# Reshaping an antibody against a Fis family regulator

The antibody covers a patch of helix and neighbouring loops on a putative Fis family transcriptional regulator from Mariprofundus ferrooxydans, possibly a single domain of it. Proline, valine and tyrosine lie exposed there beside acidic side chains. All structures and binding outcomes here are computed, not measured.

Target: MPDETRRQRVLVVDDDPVQLEYYMAVLESDYDVMTAHSINDAIEMLRRGTPVDALASDMYLGRGRSGIDLLAWVGEHQPDLITRFVIISGNPVVDTGAYSVRVIMKPVDPGELLQSVSMLLEQGPEQTITAG

Starting antibody Fv: VH: EVQLVESGGGLVQPGGSLRLSCAASGFIFPDDDDHWVRQAPGKGLEWVGLIFPYPDIKIYDPKFQDRATISADNSKNTAYLQMNSLRAEDTAVYYCARYDDHHFEYWGQGTLVTVSS VL: DIQMTQSPSSLSASVGDRVTITCRASRDTGFPLNWYQQKPGKAPKVLIYYASSLAEGVPSRFSGSGSGTDYTLTISSLQPEDFATYYCLQFVKGQFTFGQGTKVEIK

HC and LC mark the antibody's heavy and light chains, each numbered sequentially. Residues without either mark belong to the target.

Initially, HC Tyr99, LC Phe31 and LC Phe91 surround Pro17, while HC Asp33, HC Phe52, HC Tyr99 and LC Phe96 meet Val18. CDR-H2 covers Tyr22 and Pro110, and HC His102 and LC Tyr50 hydrogen-bond to Asp15. Each round is compared with the baseline, the best design so far.

## Round 1: HC Y54I, HC H102G, LC F96L

What follows from removing three rings? The variant ranks far worse. In the baseline, HC Tyr54 rests on Pro110, HC His102 bonds to Asp15 and LC Phe96 touches Val18. Smaller side chains may leave gaps, but no reliable pose emerges to show this.

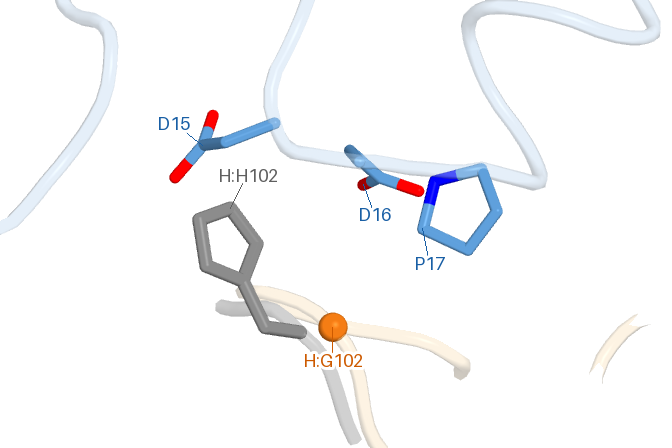
HC H102G near Asp15, Asp16 and Pro17, with the old side chain gray, the new orange and target residues blue. Dashes in these pictures mark polar contacts in a single prediction; the text goes by what most predictions agree on, which may be fewer bonds.

## Round 2: HC Y99E, LC G30A, LC G94Q

How do a new acid and two glycine replacements fare? Computed binding drops sharply, and the pose is uncertain. HC Tyr99 covers Pro17 and Val18 in the baseline, so glutamate plausibly brings charge to a nonpolar spot near Asp16. The LC glycines may matter too, since their backbones bond to His37 and Glu21.

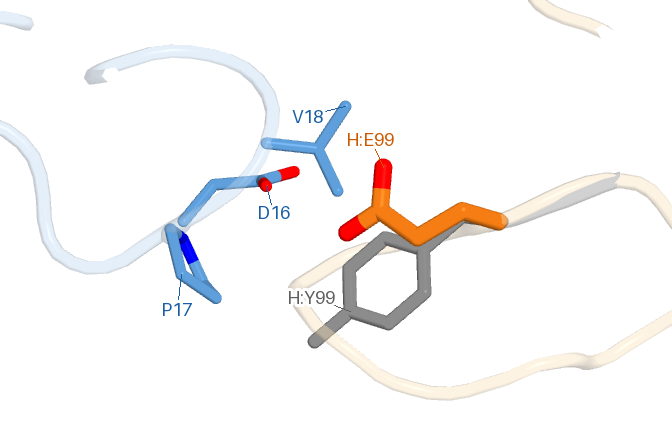
HC Y99E overlaid on the earlier pose, beside Asp16, Pro17 and Val18.

## Round 3: LC P32Y, LC G94P

What if CDR-L1 loses a proline and CDR-L3 gains one? Predicted binding is greatly reduced, with no dependable pose. LC Pro32 has no steady target contact, whereas LC Gly94 bonds to Glu21 through its backbone. Proline restricts the backbone and lacks an amide hydrogen, so either loop could change shape.

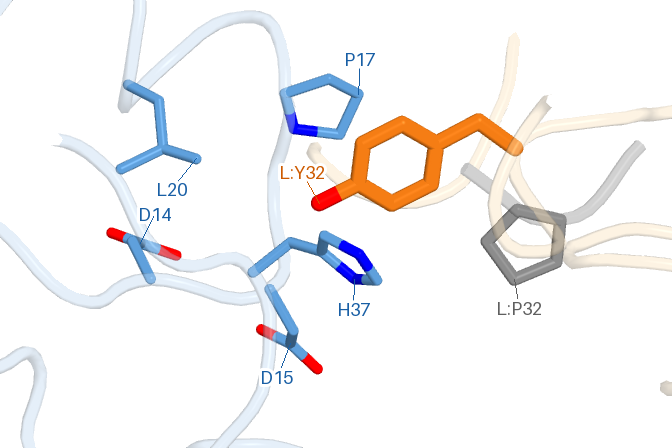
LC P32Y overlaid on the earlier pose, near Asp15, Pro17 and His37.

## Round 4: HC Y54I, LC P32Y

How does that tyrosine do with a different partner? The pair ranks worse. LC Tyr32 bonds to the Asp15 backbone and touches Pro17 and His37. However, LC Phe31 leaves Pro17 and Leu20, and LC Gly30 loses its His37 bond, suggesting that the new ring displaces its neighbours. HC Ile54 only grazes Tyr22, giving up the Pro110 contact.

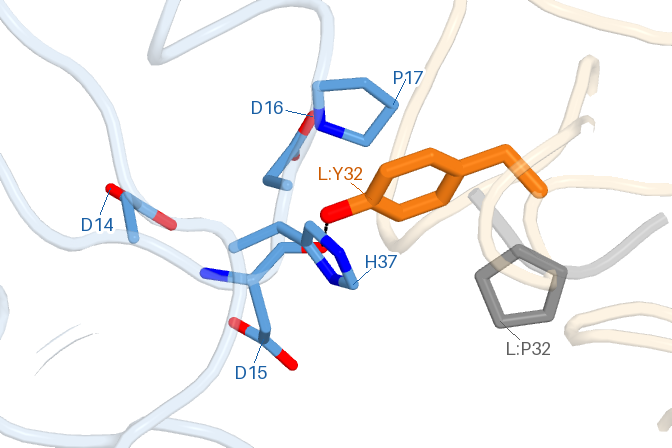
LC P32Y with Asp15, Pro17 and His37.

## Round 5: HC E105D, LC F31Y, LC P32Y

What do adjacent tyrosines and a shorter acid bring? Predicted binding is essentially unchanged. LC Tyr31 keeps Pro17 and His37 but loses Leu20, while LC Tyr32 and HC Asp105 make no lasting target contact. New hydrogen bonds from HC Tyr99 and HC His102 to Asp16 may offset the loss. The baseline stays.

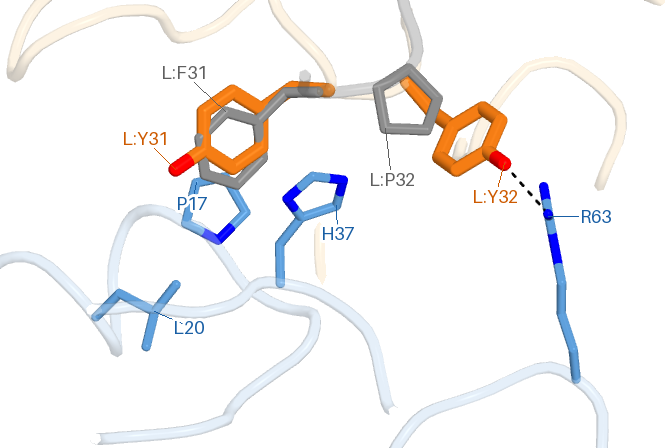
LC F31Y and LC P32Y near Pro17, Leu20 and His37.

## Round 6: HC Y54I, HC H102G, LC F31Y

And if LC Tyr31 accompanies two smaller HC residues? The variant is predicted to bind worse. HC Gly102 has no side chain to replace histidine's bond to Asp15, a likely cost. LC Tyr31 retains only Pro17, and HC Ile54 again merely brushes Tyr22, so the blame cannot be assigned.

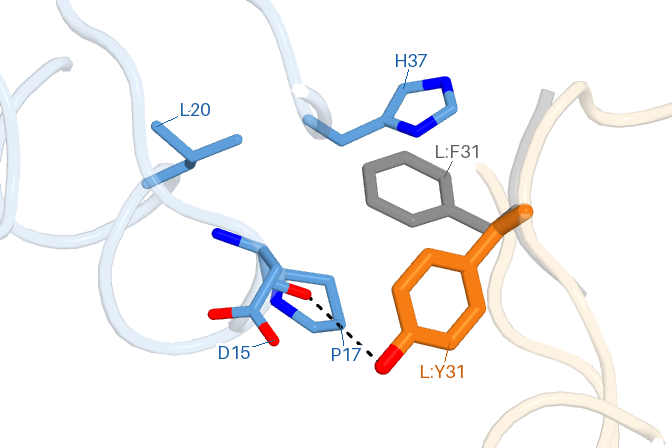
LC F31Y beside Pro17, Leu20 and His37.

## Round 7: HC D34M, HC P55G

What happens when CDR-H1 drops an acid and CDR-H2 a proline? Computed binding goes up, and both mutations enter the baseline. HC Gly55 only skims Tyr22 and Pro110, where proline sat snugly, but HC Tyr54 now reaches Pro107 and HC His35 meets Val18. A freer loop may settle more comfortably. Position 34 makes no steady target contact before or after, so any contribution is probably indirect.

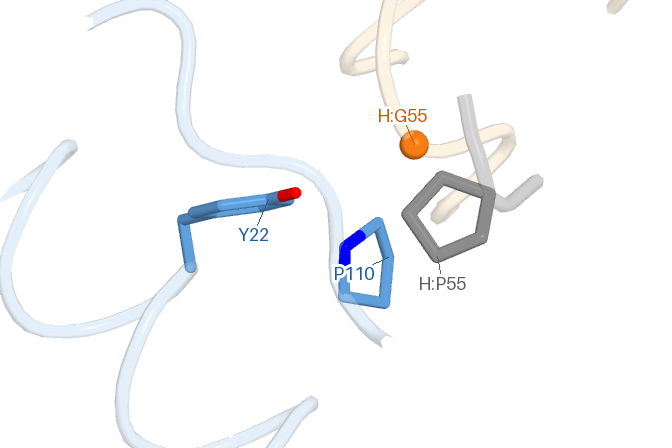
HC P55G beside Tyr22 and Pro110.

## Round 8: LC P32Y, LC G94P

How does this pair behave on the new baseline? It again ranks far worse, without a trustworthy pose. LC Gly94's bond to Glu21 is at stake as before, and the HC mutations do not compensate.

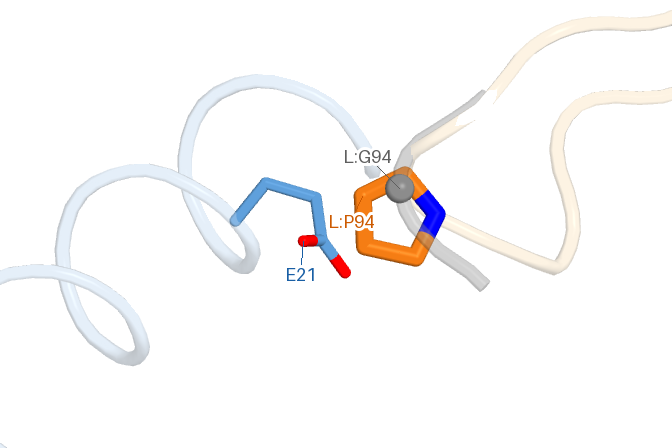
LC G94P overlaid on the earlier pose, next to Glu21.

## Round 9: HC Y99V, HC H102Y, LC F91N

Can the rings in CDR-H3 and CDR-L3 be redistributed? These mutations are expected to reduce affinity greatly, and the placement is unreliable. In the baseline, HC Tyr99 touches Val18, HC His102 bonds to Asp15, and LC Phe91 lies against Pro17 and Glu21. Valine and asparagine offer less nonpolar surface, and tyrosine may not match histidine's bonding geometry.

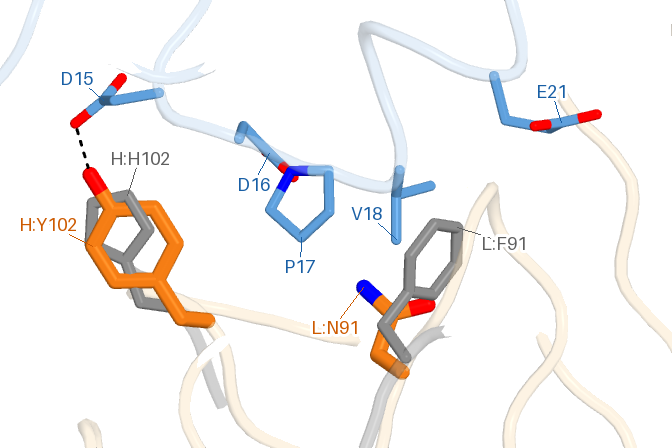
HC H102Y and LC F91N near Asp15, Pro17 and Glu21.

## Round 10: HC D33E, HC F52K, LC G30N

What does a lysine do in CDR-H2, alongside two other polar mutations? The design ranks far worse, and its pose shifts. HC Lys52 forms a salt bridge with Asp16 and bonds to Gln19, but phenylalanine's cover of Val18 and Tyr22 is gone. HC Glu33 puts like charge near Asp16, and LC Asn30 loses the His37 bond. The salt bridge apparently cannot repay these costs.

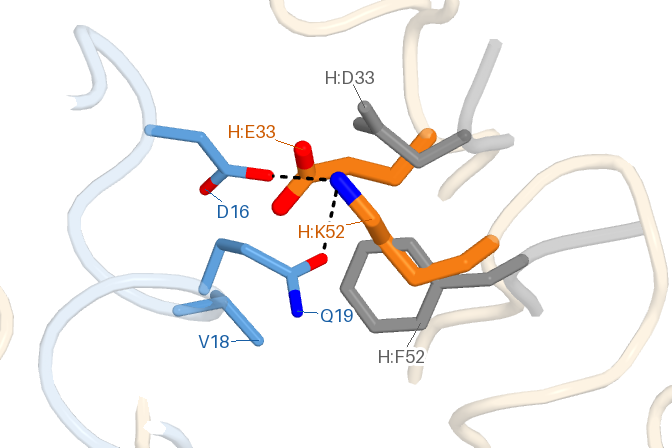
HC F52K and HC D33E near Asp16, Val18 and Gln19, with the old binder overlaid on the new pose.

## Round 11: HC D33E, LC F91R, LC G94R

How do two arginines near Glu21 fare, together with a longer HC acid? Predicted binding is much reduced, and no convincing pose appears. Arginine could pair with Glu21, but here it replaces LC Phe91's ring against Pro17 and the compact LC Gly94. HC Glu33 may also crowd Val18.

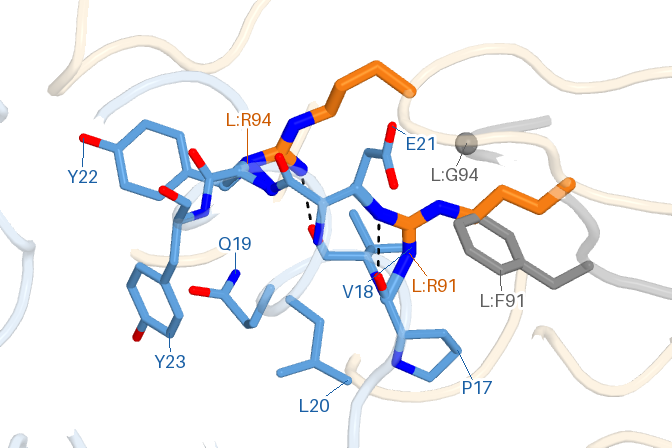
LC F91R and LC G94R near Pro17, Val18 and Glu21.

## Round 12: HC G55F, HC I59M, LC G94K

What comes of three longer side chains? Computed binding falls steeply. HC Phe55 spreads over Tyr22, Val108, Asp109 and Pro110, and both HC Met59 and LC Lys94 press against Glu21. Yet the backbone bond to Glu21 disappears, the pose moves and HC His35 leaves Val18. The added bulk may push the antibody off its seat.

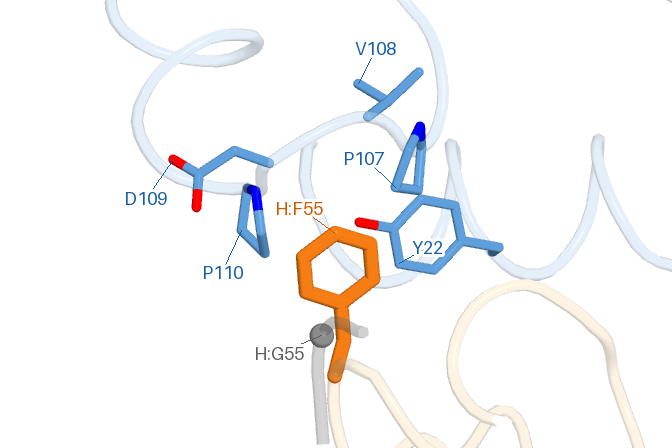
HC G55F with Tyr22, Val108, Asp109 and Pro110.

## Round 13: HC P30I, HC Y54I, HC D100S

How does HC Ile54 do in this company? The variant is predicted to bind better and becomes the baseline. Isoleucine gives up tyrosine's bond to Gln19, keeps Tyr22 and Pro107, and adds Asp109. It sits more closely than in rounds 4 and 6, perhaps helped by HC Gly55. HC positions 30 and 100 lack steady target contacts throughout, though removing an acid could ease repulsion.

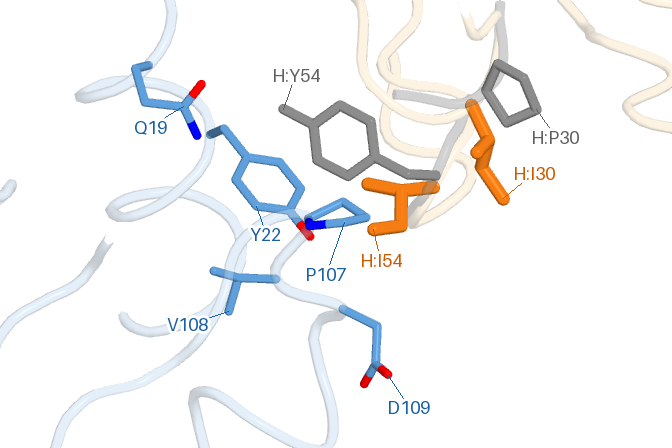
HC Y54I and HC P30I, with Gln19, Tyr22, Pro107 and Asp109.

## Round 14: HC D33S, LC V92D, LC G94P

What if an acid leaves CDR-H1 while CDR-L3 gains an acid and a proline? The variant ranks better, and all three mutations are kept. HC Ser33 eases away from Val18, and HC Tyr99 gains a bond to Asp16, possibly because a competing negative charge is gone. LC Pro94 forfeits the Glu21 bond, while HC Ile59 closes on Glu21. LC Asp92 makes no steady contact. Proline at LC 94 is thus tolerated here, so its earlier failures probably depended on context.

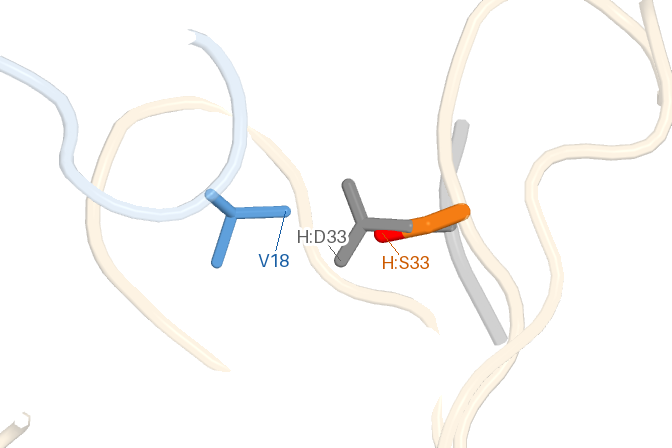
HC D33S beside Val18.

## The resulting antibody

The round 14 design is the best overall and ranks far above the start, with a confidently modelled interface. It carries HC P30I, D33S, D34M, Y54I, P55G and D100S, plus LC V92D and G94P.

Final antibody Fv: VH: EVQLVESGGGLVQPGGSLRLSCAASGFIFIDDSMHWVRQAPGKGLEWVGLIFPIGDIKIYDPKFQDRATISADNSKNTAYLQMNSLRAEDTAVYYCARYSDHHFEYWGQGTLVTVSS VL: DIQMTQSPSSLSASVGDRVTITCRASRDTGFPLNWYQQKPGKAPKVLIYYASSLAEGVPSRFSGSGSGTDYTLTISSLQPEDFATYYCLQFDKPQFTFGQGTKVEIK

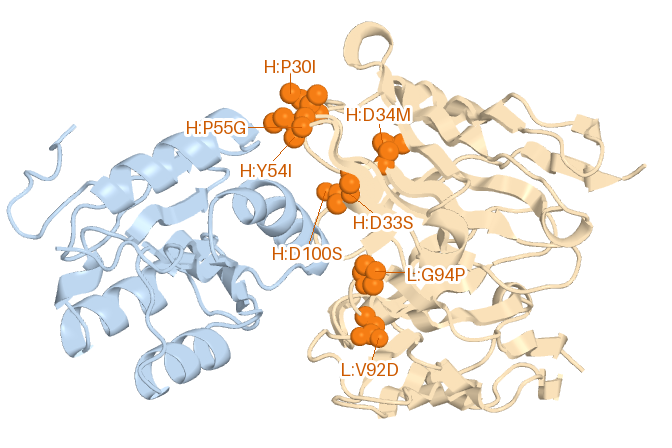
The final complex, with the target pale blue, the antibody pale orange and mutated side chains as orange spheres.

## What this target wants

The predictions favor aromatic cover for Pro17, Val18 and Tyr22, supplied by HC Phe52, HC Tyr99, LC Phe31, LC Phe91 and LC Phe96. Aliphatic HC Ile54, HC Ile57 and HC Ile59 extend that cover toward Pro107, Ala25 and Glu21, with a small residue at HC 55.

The acidic rim suits well-placed hydrogen-bond donors: HC His102 and LC Tyr50 for Asp15, and HC Tyr99 for Asp16. LC Lys93 forms a salt bridge with Glu21, and LC Gly30's backbone holds His37.

Every improving round removes an HC aspartate, although none isolates that effect. The predictions argue against placing acids near Asp16, trading central rings for charged or smaller residues, and adding bulk that shifts the pose.